Client: What chemical problem does this site on the Burkholderiaceae matrix protein pose?

Consultant: It mixes aromatic rings with charged side chains, so a binder must cover greasy surface without stranding charges away from water. Structures and outcomes here are all computed, with no laboratory measurement behind them.

Client: The target is: MEPLTVASKAIGPVKAAITYFWRKWFPPRLGYRMAPSNILEIIGPYVHEPKVIEVLGQPHERHNQSAAYRFANALLQVNYDGDFVESVALVSLRLTWPNRFQIFPFRFKLGSSRFSDTCEIDENGDLDLRVNFSTKFFCLWNTQYFGHPGRYLYYSFALLEAATYPLVRMPKAAYEAAERLHIERGAKLRTVDSKFNAVMVSTKEDELFAFDFTMFN

The starting minibinder, our first reference, is: MEREYEKAARNILLFVFLARKAGRRGDPELRAEFEAWVLEHIEYFYEEMLEEGRRSERSEEIYAEIVAAFRRAGLPELRAIFERLYAEIPR

Folding the sequences together gives this model.
Amino acid sequence: MEPLTVASKAIGPVKAAITYFWRKWFPPRLGYRMAPSNILEIIGPYVHEPKVIEVLGQPHERHNQSAAYRFANALLQVNYDGDFVESVALVSLRLTWPNRFQIFPFRFKLGSSRFSDTCEIDENGDLDLRVNFSTKFFCLWNTQYFGHPGRYLYYSFALLEAATYPLVRMPKAAYEAAERLHIERGAKLRTVDSKFNAVMVSTKEDELFAFDFTMFN
Amino acid sequence: MEREYEKAARNILLFVFLARKAGRRGDPELRAEFEAWVLEHIEYFYEEMLEEGRRSERSEEIYAEIVAAFRRAGLPELRAIFERLYAEIPR
Repeated sequence: MEPLTVASKAIGPVKAAITYFWRKWFPPRLGYRMAPSNILEIIGPYVHEPKVIEVLGQPHERHNQSAAYRFANALLQVNYDGDFVESVALVSLRLTWPNRFQIFPFRFKLGSSRFSDTCEIDENGDLDLRVNFSTKFFCLWNTQYFGHPGRYLYYSFALLEAATYPLVRMPKAAYEAAERLHIERGAKLRTVDSKFNAVMVSTKEDELFAFDFTMFN
Repeated sequence: MEREYEKAARNILLFVFLARKAGRRGDPELRAEFEAWVLEHIEYFYEEMLEEGRRSERSEEIYAEIVAAFRRAGLPELRAIFERLYAEIPR
């Protein structure tokens, strides 16, 4: 048996183990690319589904009229009405510099900007935020309008806390007030200022902020 | 149902607010960007008020709110433009 043949046999198993280790702990980026910081300037309401697929490829999951795109830095949910995007929700998975999402035209940054950047606060530093919740998430949000006549868009900026993605924490006072008051979904809650980590852009004025985390594996 | 001029008014109020905050932070480029949005939405508001054909009690309430917002933000040139255009709308 040649010495090279013996060395080849020993190298083979070691190389396989190193490859296995790397794939297990440093998985290749086969399914998760970075979303560009301006993704909502490219994908948004009124865009045709074929254009979304051209830009983003096939979704990770499609359920009813919703499509889920998982990125390394974000979760993107596209909701259709027929062949057109009706709304898009973006949840940032990166809350620190770099690669924060900046939301045109307001220049808000997900994970950095605060609700007090979007509206006036009172003398106590409090503001009114709308509430949504389920057994899997809690959400505070505020909605702003932008557009031109006939094409107004509704930007809902949200602090979205989810059991499966515990990157942010809701203010304790908000939990306690919502529970004590038996607040309805979509109602306004007077609460403290906080940063927001998510945005939904919609054609509908009164859309409840909701996000289906089960579509993102 | 919210009318189109009311939607334009909400954008004016938002960008006046954002311009004020940018000014307080000492960011003149960002303030100028928001002031440009204010002007654009003043023009949309005027066009939609022309479509309404005349002022109403609701439009007068909105007018007063916008003028007050301009005063708080220190935007006298944009306020003057807004006031002049509104004055062209029949009662």

Residues numbered above 100 are the target's, and the rest are the binder's unless stated. The first trial combines p.Glu2Arg, p.Glu4Ile and p.Arg20Gln. Glu2 sits near like-charged Glu205, Glu4 touches Tyr152 and hydrogen-bonds to Gly150's backbone, and Arg20 pairs with Glu120. What happens?

Consultant: Predicted binding is greatly reduced. None of the replacements keeps a steady contact, so the lost polar bonds may outweigh any relief from repulsion.

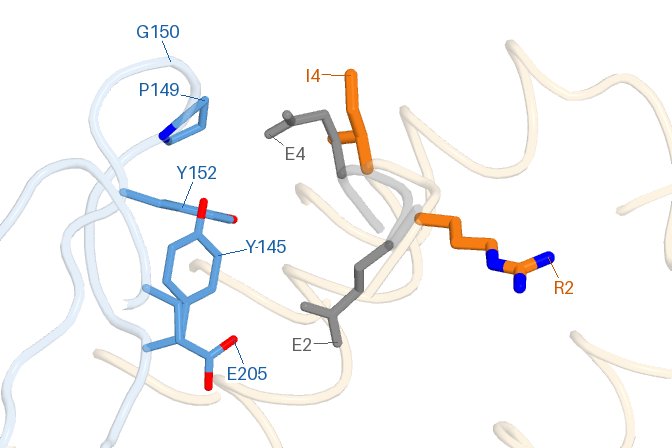
Substitutions p.Glu4Ile and p.Glu2Arg near Gly150, Tyr152 and Glu205, with old side chains gray, new ones orange and target residues blue. Each close-up shows one of several predicted models, with close polar atoms joined by dashes; only those that persist from model to model count as bonds in the text.

Client: And p.Asn11Asp, p.Phe15Tyr and p.Phe17Met? On helix 1, Asn11 grazes Tyr145 to Gly147 and Tyr152, Phe15 meets Pro105 and Phe146, and Phe17 covers Thr118 to Glu120.

Consultant: Predicted binding is sharply reduced, with no reliable placement on the target. Adding a charge and a hydroxyl beside aromatic rings may be costly.

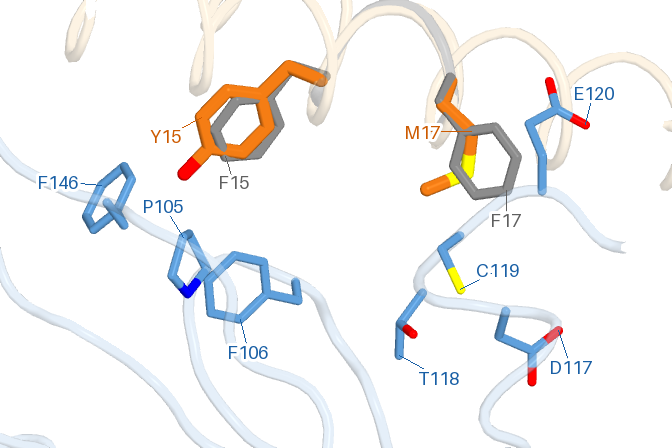
Substitutions p.Phe17Met and p.Phe15Tyr, overlaid on the reference pose, near Thr118 and Phe146.

Client: What about p.Arg10Tyr, p.Leu18Phe and p.Lys21Met? Arg10 touches Tyr145 and pairs with Glu205, Leu18 meets Phe106 and Phe108, and Lys21 bonds to Asp117 and Ser116's backbone.

Consultant: They leave predicted binding much reduced. Tyr10 keeps Tyr145 and hydrogen-bonds to Gln144, Phe18 touches Phe106 and Thr118, and Met21 disengages. Losing both salt bridges plausibly contributes.

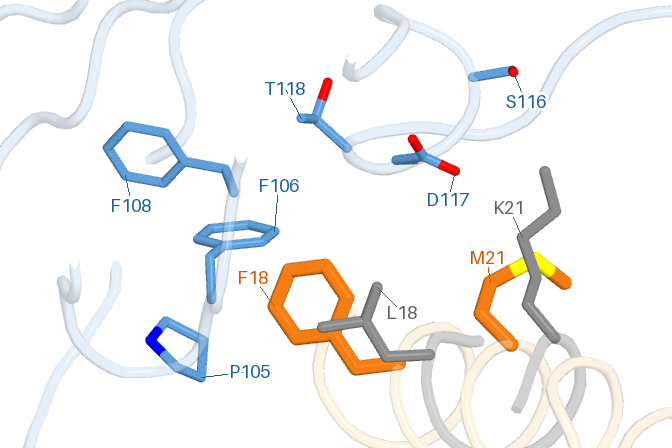
Substitutions p.Leu18Phe and p.Lys21Met near Phe106, Phe108 and Asp117.

Client: Now p.Leu14Trp, p.Arg72Lys and p.Arg91Gly. Leu14 lies against Phe106 and Gln144, while neither arginine has a lasting target contact.

Consultant: Predicted binding is improved, and this becomes the reference. Trp14 keeps those partners and adds Phe108 and Thr118, Lys72 on helix 3 pairs with Glu120, and Gly91 stays free. The broad indole probably fills space better, though no substitution is isolated.

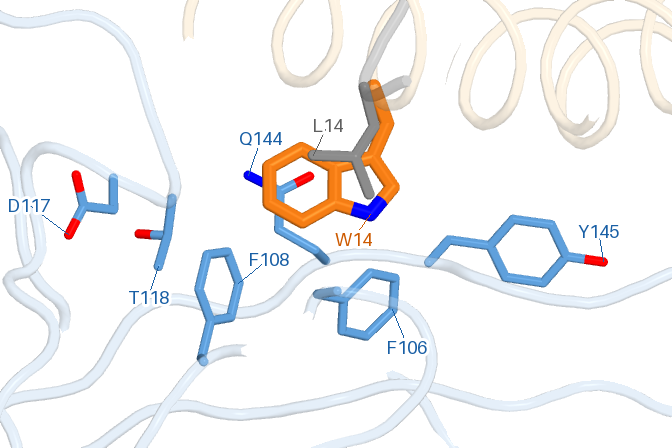
Substitution p.Leu14Trp among Phe106, Phe108, Thr118 and Gln144.

Client: How do p.Leu18Ile, p.Arg20Lys and p.Lys72Glu fare? Leu18 now rests on Phe108, and both basic residues pair with Glu120.

Consultant: Here predicted binding is reduced. Lys20 keeps its salt bridge, Glu72 has none, and Ile18 only brushes Phe108 and Asp117. Looser packing or an acid near Glu120 could be responsible.

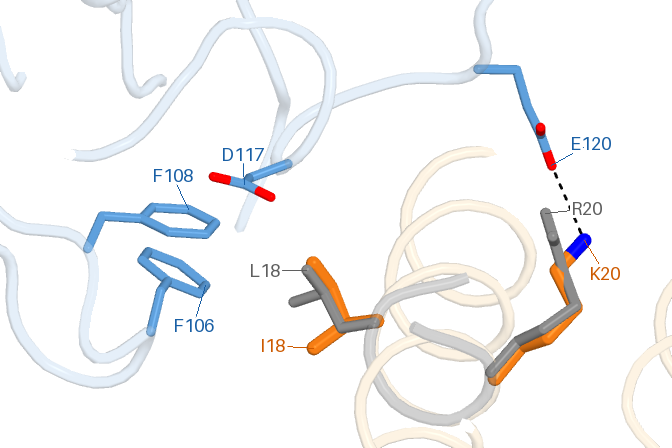
Substitutions p.Leu18Ile and p.Arg20Lys near Phe108 and Glu120.

Client: Take p.Tyr44Asp alone. On helix 2, Tyr44 lies against His148 and Pro149.

Consultant: Predicted binding is reduced. Asp44 hydrogen-bonds to His148 and still touches Pro149, but its short side chain probably covers this loop less well.

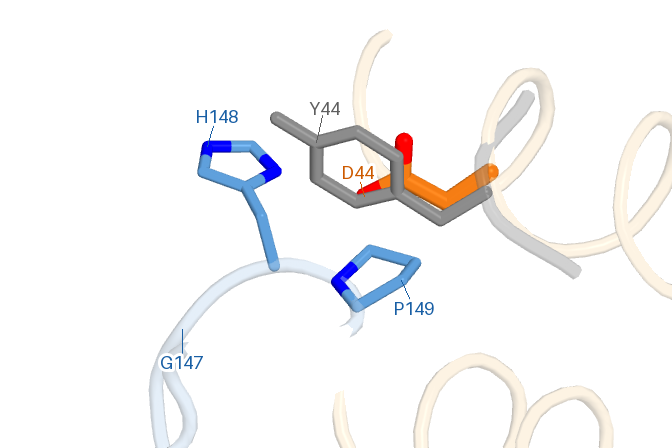
Substitution p.Tyr44Asp beside His148 and Pro149.

Client: And p.Phe15Tyr alone, where Phe15 contacts Phe106 and Phe146?

Consultant: That one hydroxyl leaves predicted binding greatly reduced. Tyr15 keeps Phe146 and hydrogen-bonds to Gly147's backbone, but loses Phe106. Satisfying the hydroxyl may pull the ring out of a close nonpolar fit.

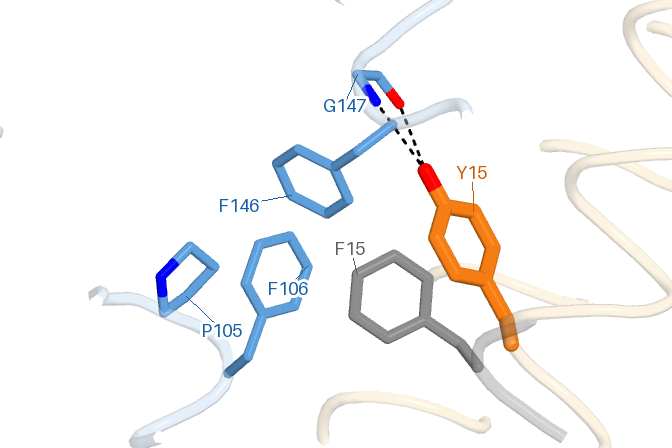
Substitution p.Phe15Tyr near Phe106, Phe146 and Gly147.

Client: Consider p.Leu18Ala, p.Arg25Tyr and p.Phe34His. Leu18 touches Phe108, Arg25 pairs with Asp117, and Phe34 meets Phe106.

Consultant: Predicted binding is heavily reduced. Tyr25 hydrogen-bonds to Asp117, but Ala18 and His34 lose contact, probably leaving the target's phenylalanines less covered.

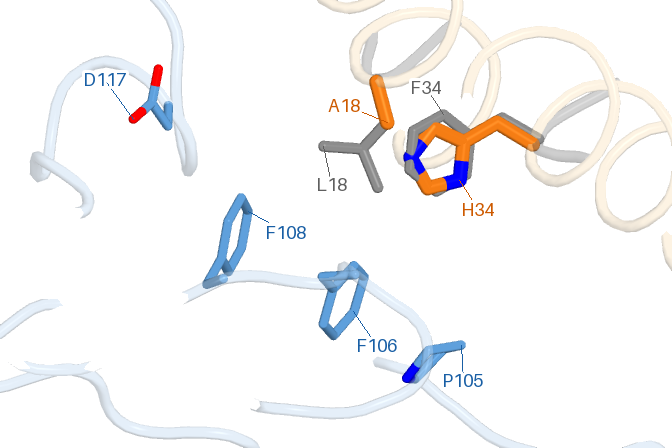
Substitutions p.Phe34His and p.Leu18Ala near Phe106 and Phe108.

Client: What of p.Phe15Trp, p.Phe17Asn and p.Leu18Ala? Phe15 meets Phe106 and Phe146, Phe17 spans Asp117 to Glu120, and Leu18 touches Phe108.

Consultant: Again predicted binding is greatly reduced, and no dependable pose emerges. Tryptophan may crowd its space while the smaller residues give up packing.

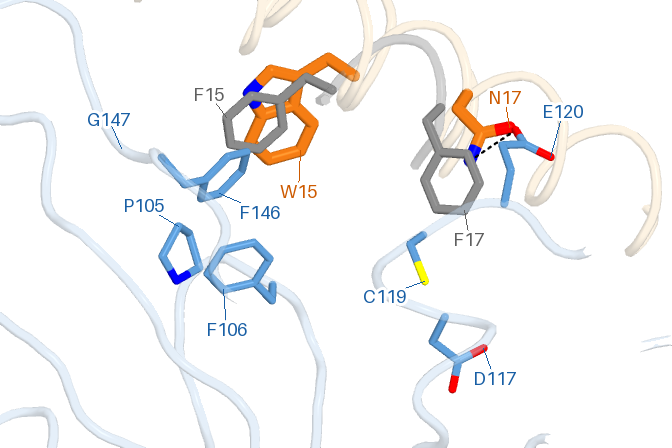
Substitutions p.Phe17Asn and p.Phe15Trp near Cys119, Phe106 and Phe146.

Client: Then p.Phe15Val, p.Leu18Tyr and p.Glu33Asp? Phe15 and Leu18 contact those same phenylalanines, and Glu33 pairs with Arg107.

Consultant: Predicted binding is far reduced, with the pose uncertain. Valine may be too small, tyrosine too bulky, or aspartate too short.

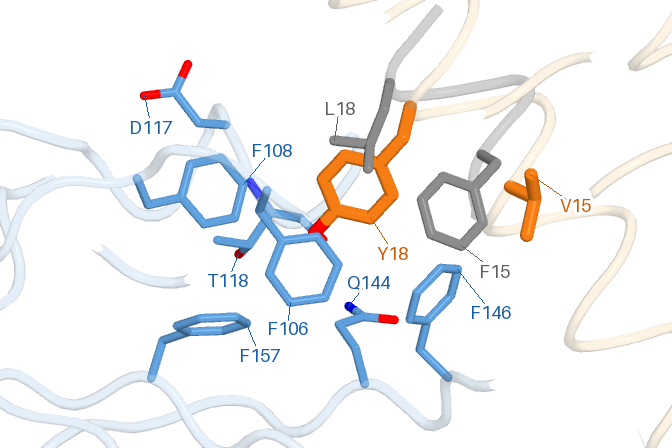
Substitutions p.Leu18Tyr and p.Phe15Val near Phe106, Phe108 and Phe146.

Client: What does p.His41Phe do? His41, on helix 2, only skims Phe146 and Gly147.

Consultant: Predicted binding is improved, making this the reference. Phe41 settles against Phe146, and Tyr44 gains a hydrogen bond to Tyr145. A nonpolar ring likely suits Phe146 better than polar imidazole does.

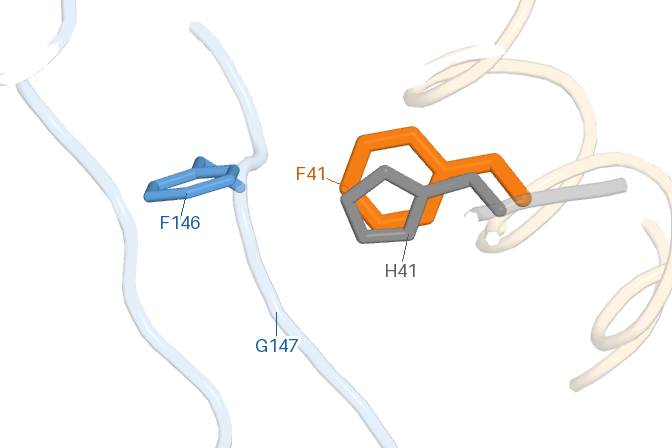
Substitution p.His41Phe beside Phe146 and Gly147.

Client: Next come p.Lys21Asn, p.Ala36Gly and p.Tyr44Asp. Lys21 now grazes Ser116 and Asp117, Ala36 has no steady partner, and Tyr44 engages Tyr145, His148 and Pro149.

Consultant: Predicted binding is greatly reduced, and the binder shifts. Asn21 reaches the target's Pro45, Tyr46 and Val47, while Gly36 and Asp44 hold nothing. Aspartate was already unfavorable alone, and glycine may loosen helix 2.

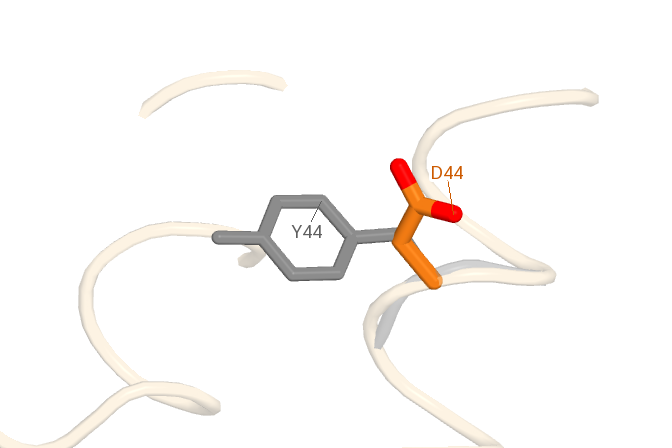
Substitution p.Tyr44Asp, with the reference binder overlaid on the new pose and no target residue near enough to draw.

Client: How about p.Arg10Gln, p.Phe17Met and p.Glu33Gln? Arg10 engages Tyr145 and Glu205, Phe17 spans Asp117 to Glu120, and Glu33 pairs with Arg107.

Consultant: Together they leave predicted binding reduced. Gln10 keeps Tyr145, Met17 loses Asp117, and Gln33 merely brushes Arg107. Neutral amides cannot replace the salt bridges, which may explain it.

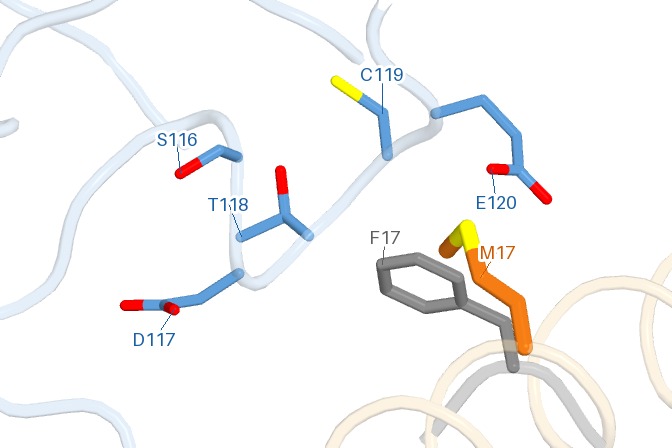
Substitution p.Phe17Met beside Asp117, Thr118, Cys119 and Glu120.

Client: And p.Asn11Asp, p.Leu30Lys and p.Phe41Tyr? Asn11 touches Tyr145 and hydrogen-bonds to Gly147's backbone, Leu30 lies along Arg107, and Phe41 meets Phe146.

Consultant: Predicted binding is steeply reduced, without a trustworthy pose. Aspartate lacks asparagine's hydrogen-bond donor, lysine could repel Arg107, and tyrosine adds polarity beside Phe146, so any might contribute.

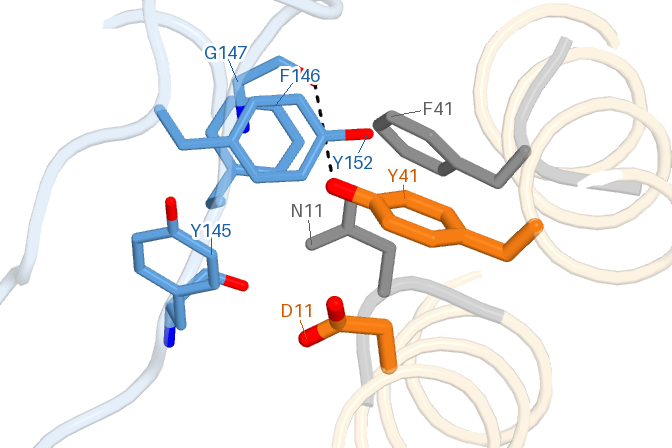
Substitutions p.Phe41Tyr and p.Asn11Asp near Tyr145, Phe146 and Gly147.

Client: What follows from p.Tyr44Arg, given Tyr44's contacts with Tyr145, His148 and Pro149?

Consultant: Predicted binding is essentially unchanged, so the reference stays. Arg44 lies against His148 and hydrogen-bonds to Gly147's backbone. Its long side chain seems to stand in for the ring where short, acidic aspartate cannot.

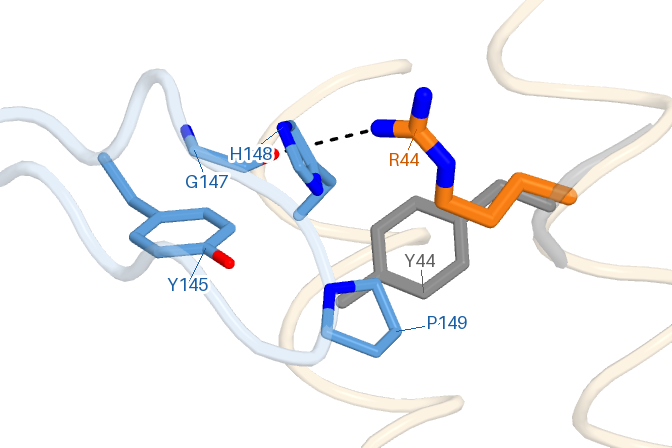
Substitution p.Tyr44Arg near Gly147, His148 and Pro149.

Client: And p.Lys72Thr, where Lys72 pairs with Glu120?

Consultant: Predicted binding is about the same, and Lys72 stays. Thr72 makes no steady contact, so that bridge seems dispensable, perhaps because Arg20 also pairs with Glu120. This points toward Trp14 as the source of the earlier gain.

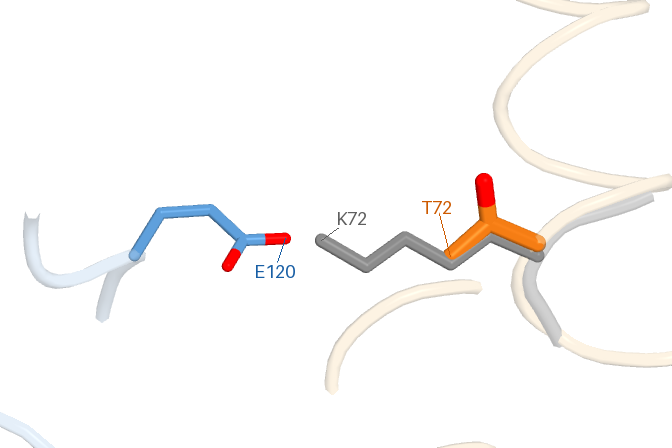
Substitution p.Lys72Thr near Glu120.

Client: What about p.Phe15Leu, p.Leu18Glu and p.Leu30Gln? Phe15 meets Phe106 and Phe146, Leu18 touches Phe108, and Leu30 flanks Arg107.

Consultant: Predicted binding is greatly reduced, and no convincing placement remains. Burying glutamate against Phe108 is a plausible cause, alongside lost nonpolar contact elsewhere.

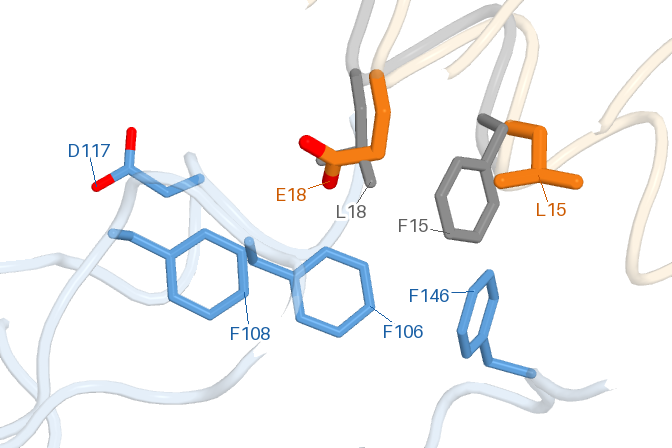
Substitutions p.Leu18Glu and p.Phe15Leu near Phe106, Phe108 and Phe146.

Client: Which design is best overall?

Consultant: The one carrying p.Leu14Trp, p.His41Phe, p.Arg72Lys and p.Arg91Gly. Its modelled interface is confident, and predicted binding is greatly improved over the start.

Its sequence is: MEREYEKAARNILWFVFLARKAGRRGDPELRAEFEAWVLEFIEYFYEEMLEEGRRSERSEEIYAEIVAAFRKAGLPELRAIFERLYAEIPG

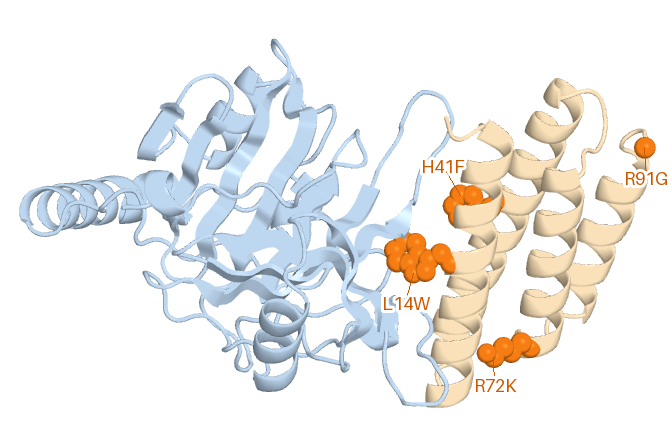
The final complex, target pale blue and binder pale orange, with side chains that differ from the start as orange spheres.

Client: What does this target want from a binder?

Consultant: The predictions favor closely fitted, largely nonpolar side chains over Phe106, Phe108 and Phe146: tryptophan at 14, phenylalanine at 15 and 41, and probably Leu18, Phe34 and Trp37, with Phe17 covering Asp117 to Glu120. Position 44 suits tyrosine or arginine, while 72 tolerates losing its charge.

Around that core, they favor keeping Asn11's backbone hydrogen bond and the salt bridges from Arg10 to Glu205, Arg20 to Glu120 and Glu33 to Arg107, though these changed only in combinations. They argue against tyrosine at 15, aspartate at 44 and, less certainly, shrinking the core residues or placing charges among the target's rings.